The target is Sigma-70, region 4, from Anaerofustis.

Target sequence: MAKSENYKIFERKLKDVNYKKKRLSLLEQLDSLDEEILTERDRISKELSFFERALDSLEDMDKNIIESNYLEKISMVKIAEETNYATSVCSRKKVKAVKNLMYLMTGIKED

Starting antibody Fv, numbered sequentially along each chain: VH: EVQLVQSGAEVKKPGASVKVSCKASGYTFTNFNIHWVRQAPGQGLEWIGGIDPFNGKTKYRQKFQGRVTMTADTSTSTVYMELSSLRSEDTAVYYCARLAVSGLSSDNPEGRDVWGQGTLVTVSS VL: DVQVTQSPSSLSASVGDRVTITCRSSQSLETYRGRNYLSWYLHKPGKAPQLLIYEASNRESGVPDRFSGSGSGTDFTLTISSLQPEDFATYYCMQNYGLPRTFGQGTKVEIK

This is the structural model for those sequences.
């Protein structure tokens, strides 16, 4: 309920990362004669490269939560079990990790 | 067996046109683009352009734009390259090729690089 | 257009020698997953070009182990670890990153 519109927009982009990786993998395998296809390949490649650099700049816990939950689709309950945190603590850490990543990638800072 | 077989050598005068054929066999013709590459005497390899035989879409190197036309006939699995307004500089061996798709493993023989035997086109007065 | 430039233009070597040929691109050929859209070809007079290496470092099926490719981004190398008499040829790099496809100017390897 307390999540901002900026947070919601960014989280949707974050949830799409794996689909963008699939799209890129297909585009990289094409022997395409279409400049628009090659431009899309290059655009997605740059977007994912920037995402990976931003991920690598996060504190280890923030990075681990983003990778495990958003990329690997591991539930927050399981992440809490594996880290010995209460599930509510892990959920708050997830929101913080997303806000930290959003600041690195967009410059939008939300407390 | 995957093959690209080209038409025979041509001798042309300046200002004429030449049409070289490239017949594909041993694979699904519409699954792969056909590229054309030439080598003039004493020169390196030069990409001319390519065609997607599924939809007929082409791309040409800018220096050939307006002089080259590539077409595909799916009923005969044949690609054609026509080069017009020939000059002596167009004397070359012309190859058609199916270029390997990046990321395909050696386990996919249908994705392998395949070249035609080459067609000598001589332009002389 | 993406340009690729080879060095040297020619070389002479003896059977058994280690030979290296370089290819430099005017822009990076590397994508997100570290794919490098550079191929190496061997070309002998009277024969069609033969693919040796694709994606900078992957040997094509049937190509002898003495051929290897390395490099990333803008700088690439073809190495022949022990030159054989049948390796007399001209070698070309080709970029498959963008259109038009472009070849290097070639490196002629002459066997003594």
């Amino acid at each position: 309920m307390a999540k901002s519109e900026n947070y919601k927009i960014f989280e949707r982009k974050l949830k799409d990362v794996n689909y963008k990786k699939k799209r890129l993998s297909l585009l990289e395998q094409l022997d395409s004669l279409d400049e628009e296809i090659l431009t899309e390949r290059d655009r997605i490649s740059k977007e994912l490269s920037f995402f990976e650099r931003a991920l690598d700049s996060l504190e280890d816990m923030d990075k681990n939560i983003i990778e495990s939950n958003y990329l690997e689709k591991i539930s927050m309950v399981k992440i809490a079990e594996e880290t010995n945190y209460a599930t509510s603590v892990c959920s708050r850490k997830k929101v913080k990790a997303v806000k930290n990543l959003m600041y690195l990638m967009t410059g939008i800072k939300e407390d | 067996e995957v093959q690209l077989v080209q038409s025979g050598a041509e001798v042309k005068k300046p200002g004429a046109s030449v049409k070289v054929s490239c017949k594909a066999s041993g694979y699904t013709f519409t699954n792969f683009n056909i590229h054309w590459v030439r080598q003039a005497p004493g020169q390196g390899l030069e990409w001319i352009g390519g065609i997607d035989p599924f939809n007929g879409k082409t791309k040409y190197r800018q220096k050939f734009q307006g002089r080259v036309t590539m077409t595909a006939d799916t009923s005969t699995s044949t690609v054609y390259m026509e080069l017009s307004s020939l000059r002596s500089e167009d004397t070359a061996v012309y190859y058609c090729a199916r270029l390997a798709v990046s990321g395909l493993s050696s386990d996919n023989p249908e994705g392998r690089d395949v070249w035609g035997q080459g067609t000598l086109v001589t332009v002389s007065s | 257009d993406v340009q690729v430039t080879q060095s040297p233009s020619s070389l002479s070597a003896s059977v058994g020698d280690r030979v290296t040929i370089t290819c430099r691109s005017s822009q990076s050929l590397e994508t997100y997953r570290g794919r490098n859209y550079l191929s190496w070809y061997l070309h002998k007079p009277g024969k069609a070009p033969q693919l040796l290496i694709y994606e900078a470092s992957n040997r094509e099926s049937g190509v002898p182990d003495r051929f290897s490719g390395s490099g990333s981004g803008t700088d690439f190398t073809l190495t022949i670890s022990s030159l054989q008499p049948e390796d007399f040829a001209t070698y070309y790099c080709m970029q498959n990153y963008g259109l038009p496809r472009t070849f290097g100017q070639g490196t002629k390897v002459e066997i003594k």

Every structure and binding change we discuss is a computed prediction, not a laboratory measurement.

## Round 1: Heavy-chain 33

Heavy-chain N33->Y: a worse predicted binder. In the parent, our best design so far, this asparagine hydrogen-bonds to the backbone of target D31 and rests against target L33. The mutant cannot be placed reliably, so we can only suspect that the ring is too bulky.

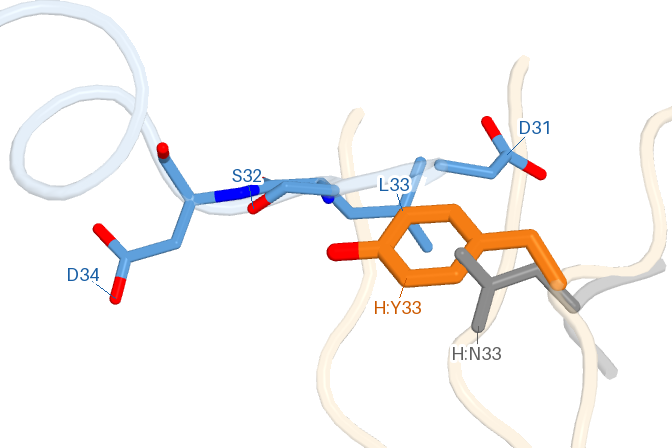
Heavy-chain N33->Y is overlaid on the parent's pose, with the old side chain gray, the new one orange and target D31 through D34 blue. Only one of the repeated predictions is pictured each time, with dashes for its possible hydrogen bonds; a bond that most other predictions lack is treated as absent in the text.

## Round 2: Heavy-chain 59, light-chain 35

Predicted binding after heavy-chain K59->L + light-chain R35->K is on par with the parent's. The leucine still leans on target L33 but gives up the salt bridge to target E35. The new lysine only grazes target E28, where arginine makes another salt bridge. Both bridges seem dispensable in this design, and we stay with the parent.

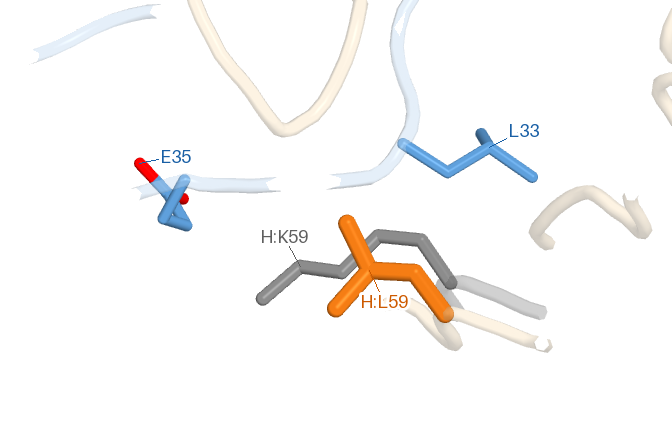
Heavy-chain K59->L appears with target L33 and E35.

## Round 3: Heavy-chain 59

Now, when it comes to heavy-chain K59->H, modelled binding stays about where it is. Histidine lies against target L33 and E35 without the salt bridge, and heavy-chain K57 loses its own bridge to target D34. Again, these charge pairs appear to add little. The parent stands.

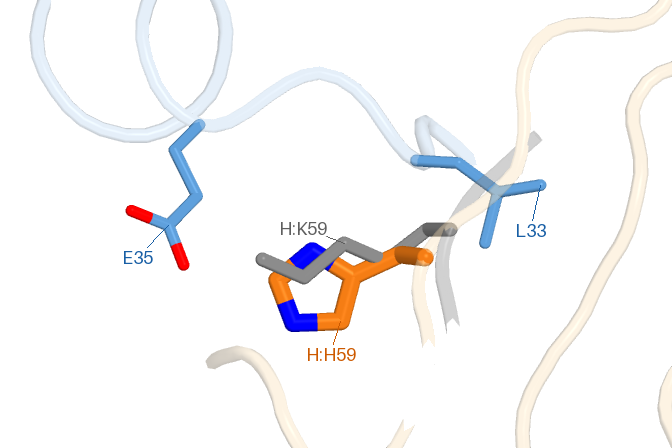
Heavy-chain K59->H is shown beside target L33 and E35.

## Round 4: Heavy-chain 33 and 35

Heavy-chain N33->V + H35->N: a worse binder, by prediction. Both original residues hydrogen-bond to target D31, which a valine side chain cannot do. Disturbing those bonds is a plausible cause, but the mutant's placement is uncertain, and we cannot separate the mutations.

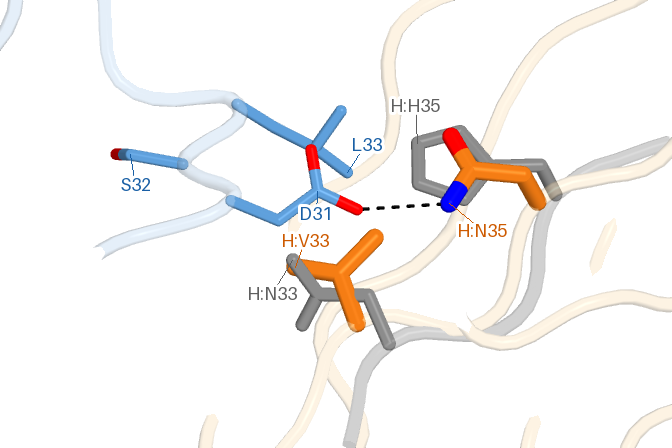
Heavy-chain N33->V + H35->N is drawn with target D31, S32 and L33.

## Round 5: Light-chain 56

After light-chain A56->G, computed binding roughly matches the parent's. Neither residue keeps a steady contact with the target, so removing the methyl group probably goes unnoticed at the interface. We keep the alanine.

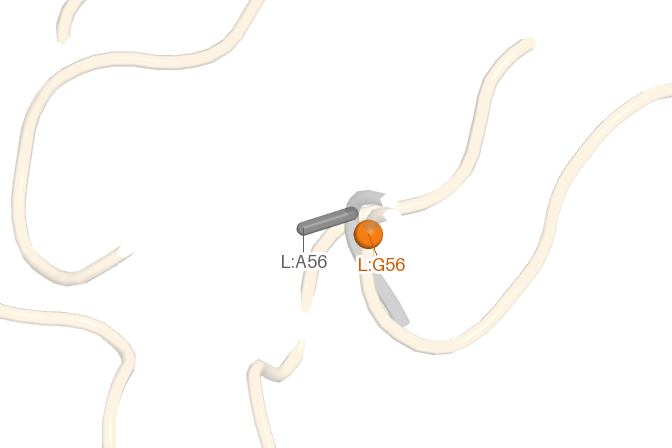
Light-chain A56->G has no target residue near enough to draw.

## Round 6: Light-chain 33

With light-chain R33->Y, predicted binding gets far better. Arginine only brushes target K21 and E28. Tyrosine settles along that helix, against target L24, S25 and E28. It hydrogen-bonds to the backbone of target K21, while its own backbone bonds to target E28.

Its neighbours adjust too: light-chain T31 now presses against target E28, light-chain Y32 moves its backbone hydrogen bond from target S45 to E28, and light-chain R35 reaches target Q29. A broad ring with a polar tip probably fits this surface better than a flexible charged chain. This becomes the parent.

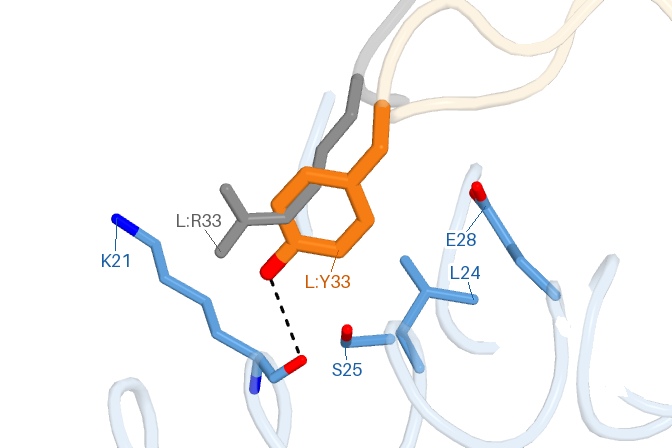
Light-chain R33->Y appears with target K21, L24, S25 and E28.

## Round 7: Heavy-chain 102, light-chain 101

Heavy-chain S102->A + light-chain R101->Y: a weaker binder in the model. The heavy-chain position only skims target E28 and Q29 either way. The light-chain arginine, however, forms a salt bridge with target D31 and bonds to the backbone of target S32, whereas tyrosine offers just a hydrogen bond to that aspartate. The lost charge is the likelier cause, though it is not tested alone.

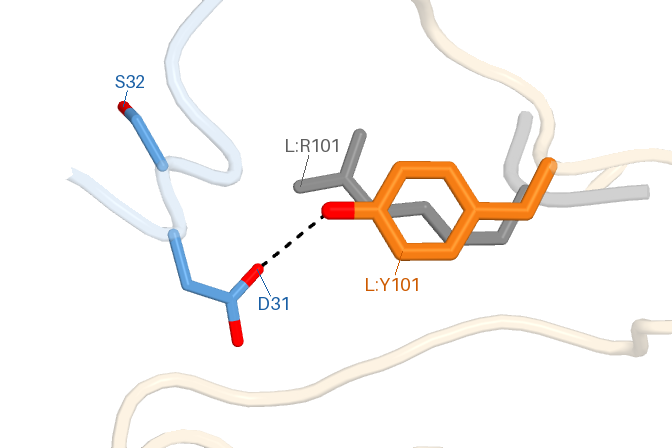
Light-chain R101->Y is shown with target D31 and S32.

## Round 8: Light-chain 33 again

Expected binding after light-chain Y33->D is far worse than the parent's. The tyrosine's packing and hydrogen bonds along the helix disappear, and a negative charge lands beside target E28. We are probably paying for both lost surface and repulsion.

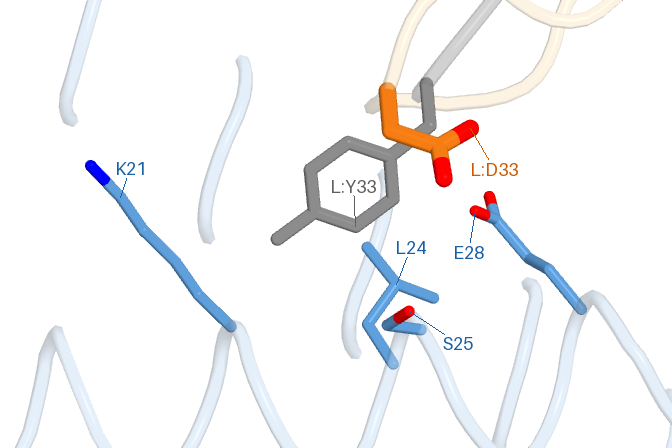
Light-chain Y33->D is drawn beside target K21, L24, S25 and E28.

## Round 9: Light-chain 32 and 101

Turning to light-chain Y32->E + R101->Y, modelled binding gets far worse. In the parent, light-chain Y32 covers target L24, S45 and L48 and hydrogen-bonds to target E52. Glutamate would seem ill suited to those leucines and that acid. But we have no trustworthy mutant structure, and the second mutation also removes the charge partner of target D31.

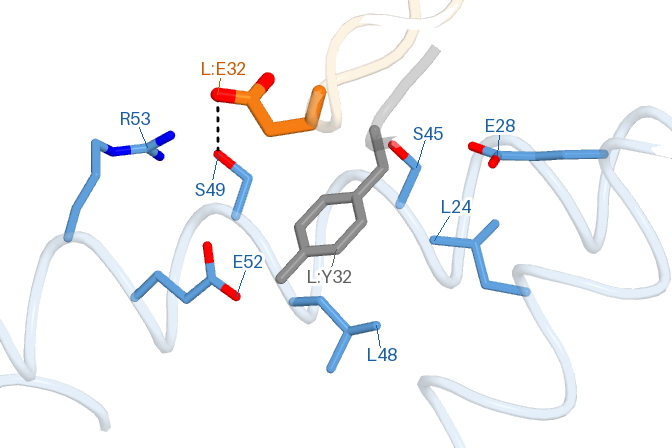
Light-chain Y32->E appears among target residues including L24, S45, L48 and E52.

## Round 10: Heavy-chain 104, light-chain 96

Heavy-chain L104->G + light-chain N96->R: a better predicted binder. Neither original residue holds a lasting target contact, nor does the glycine, and the arginine just reaches target E28 and L30. Elsewhere, heavy-chain V101 gains packing against target Q29 and D31, while light-chain R35 loses its salt bridge to target E28.

Extra positive charge may suit this acidic patch, or glycine may let the heavy-chain loop settle. The contacts do not decide between these. Both mutations go into the new parent.

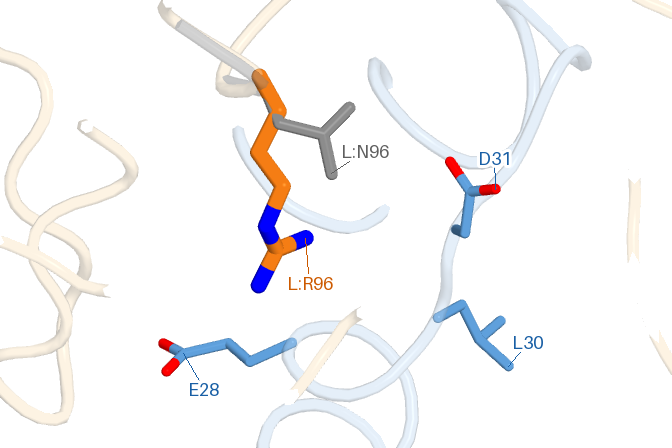
Light-chain N96->R is shown with target E28, L30 and D31.

## Round 11: Light-chain 35 and 97

Predicted binding after light-chain R35->K + Y97->L falls far below the parent's. Lysine loses the arginine's hold on target E28. Leucine keeps the backbone hydrogen bond to target R41, but loses the ring's packing against target R41 and D42 and its hydrogen bond to the latter. The same lysine is tolerated in round 2, which points toward the missing tyrosine, although the parent has changed since then and either mutation could matter.

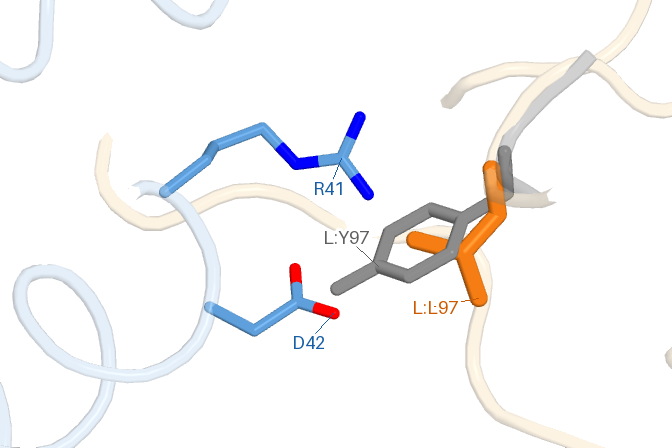
Light-chain Y97->L is drawn with target R41 and D42.

## Round 12: Heavy-chain 51, light-chain 99

When it comes to heavy-chain I51->Y + light-chain L99->D, computed binding gets worse. The heavy-chain position hardly meets target L33, before or after. The light-chain leucine nestles among target L33, E35 and L38, while aspartate keeps only the packing against target L38 and brings its charge near target E35. That mismatch probably contributes, though the paired mutations leave it unproven.

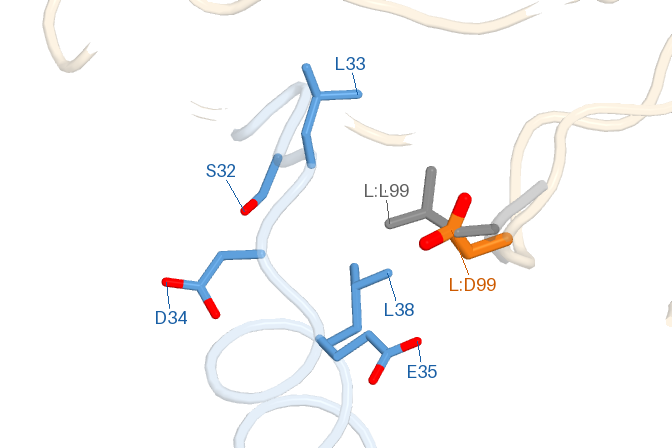
Light-chain L99->D appears with target residues including L33, E35 and L38.

## Round 13: Light-chain 35

Light-chain R35->T: a far worse binder, the model predicts. Arginine lies against target E28 and hydrogen-bonds to its backbone, while threonine makes no sustained contact. Heavy-chain V101 also loses its packing against target Q29 and D31. Since round 2 tolerates lysine, length or positive charge may matter here more than a particular salt bridge.

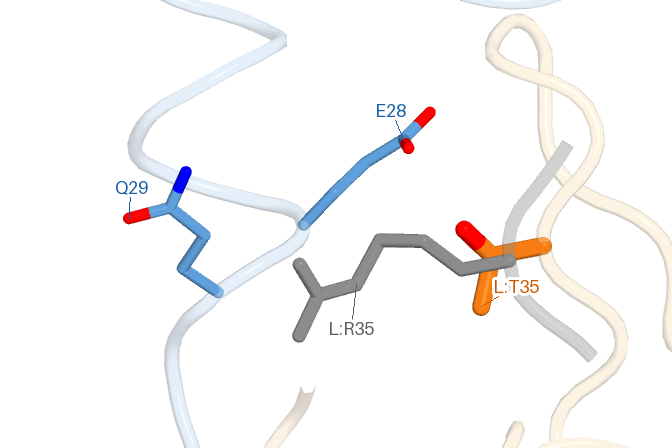
Light-chain R35->T is shown beside target E28 and Q29.

## Round 14: Heavy-chain 57

Modelled binding after heavy-chain K57->Y is worse than the parent's. Tyrosine rests against target L33 and D34 but cannot make lysine's salt bridge to the aspartate. Remember, though, that round 3 loses this bridge at no apparent cost. Perhaps nearby positive charge is enough, or the ring fits awkwardly; the contacts leave it open.

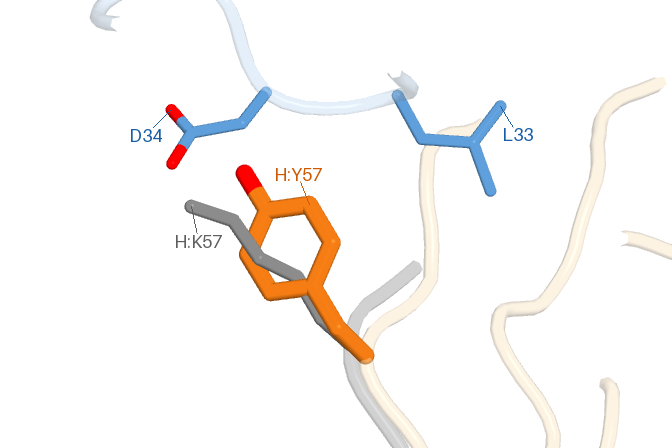
Heavy-chain K57->Y is drawn with target L33 and D34.

## Round 15: Heavy-chain 50 and 99

Now, with heavy-chain G50->A + L99->I, predicted binding gets far worse. Alanine makes fuller contact with target L33, and isoleucine, like leucine, only grazes target D31. Meanwhile, light-chain L99 loses contact with target E35, and light-chain R101 loses its bond to the backbone of target S32. The added methyl may nudge the target loop, but these small shifts do not clearly explain so large a drop or single out either mutation.

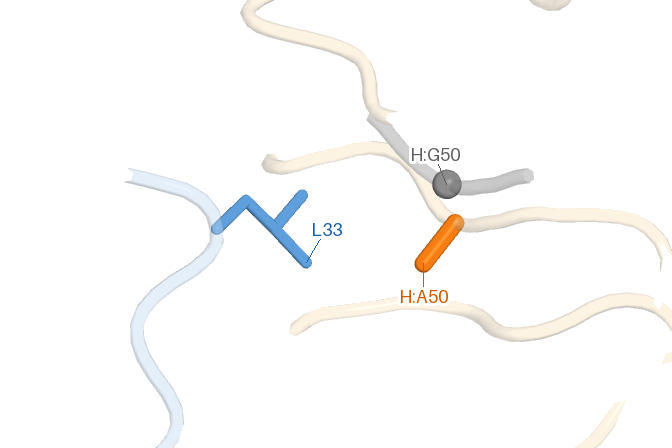
Heavy-chain G50->A appears beside target L33.

## What this target wants

The best design carries light-chain R33->Y + light-chain N96->R + heavy-chain L104->G, and is predicted to bind far better than the start, with a confidently modelled interface.

Final sequence: VH: EVQLVQSGAEVKKPGASVKVSCKASGYTFTNFNIHWVRQAPGQGLEWIGGIDPFNGKTKYRQKFQGRVTMTADTSTSTVYMELSSLRSEDTAVYYCARLAVSGGSSDNPEGRDVWGQGTLVTVSS VL: DVQVTQSPSSLSASVGDRVTITCRSSQSLETYYGRNYLSWYLHKPGKAPQLLIYEASNRESGVPDRFSGSGSGTDFTLTISSLQPEDFATYYCMQRYGLPRTFGQGTKVEIK

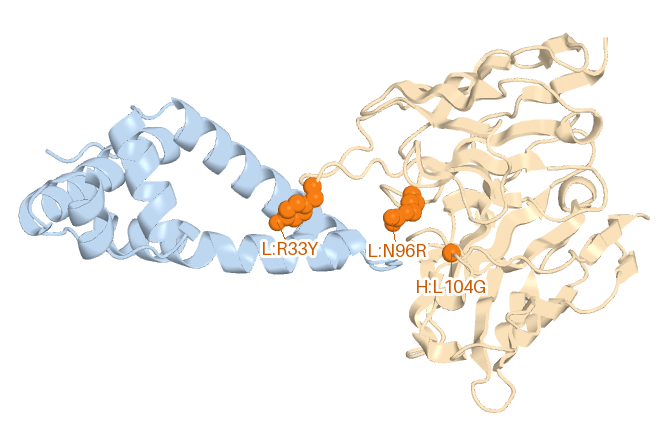
The whole final complex shows the target in pale blue and the binder in pale orange, with side chains that differ from the start as orange spheres.

So what do the predictions favor? Most clearly, they favor tyrosine at light-chain 33, lying along the target helix, and a long, positive arginine at light-chain 35, beside target E28. Paired mutations also suggest keeping light-chain Y32 and Y97 for packing and hydrogen bonds, light-chain L99 against the target's leucines, and light-chain R101 opposite target D31. Light-chain R96 and heavy-chain G104 are favored as a pair.

Around the target loop, the predictions prefer polar heavy-chain N33 and H35, positive heavy-chain K57, and heavy-chain G50 and L99 left as they are, while heavy-chain 59 is more forgiving. They argue against placing acids near target E28 or E35, and against adding rings indiscriminately: tyrosine suits light-chain 33, but lowers predicted binding at heavy-chain 33 and 57.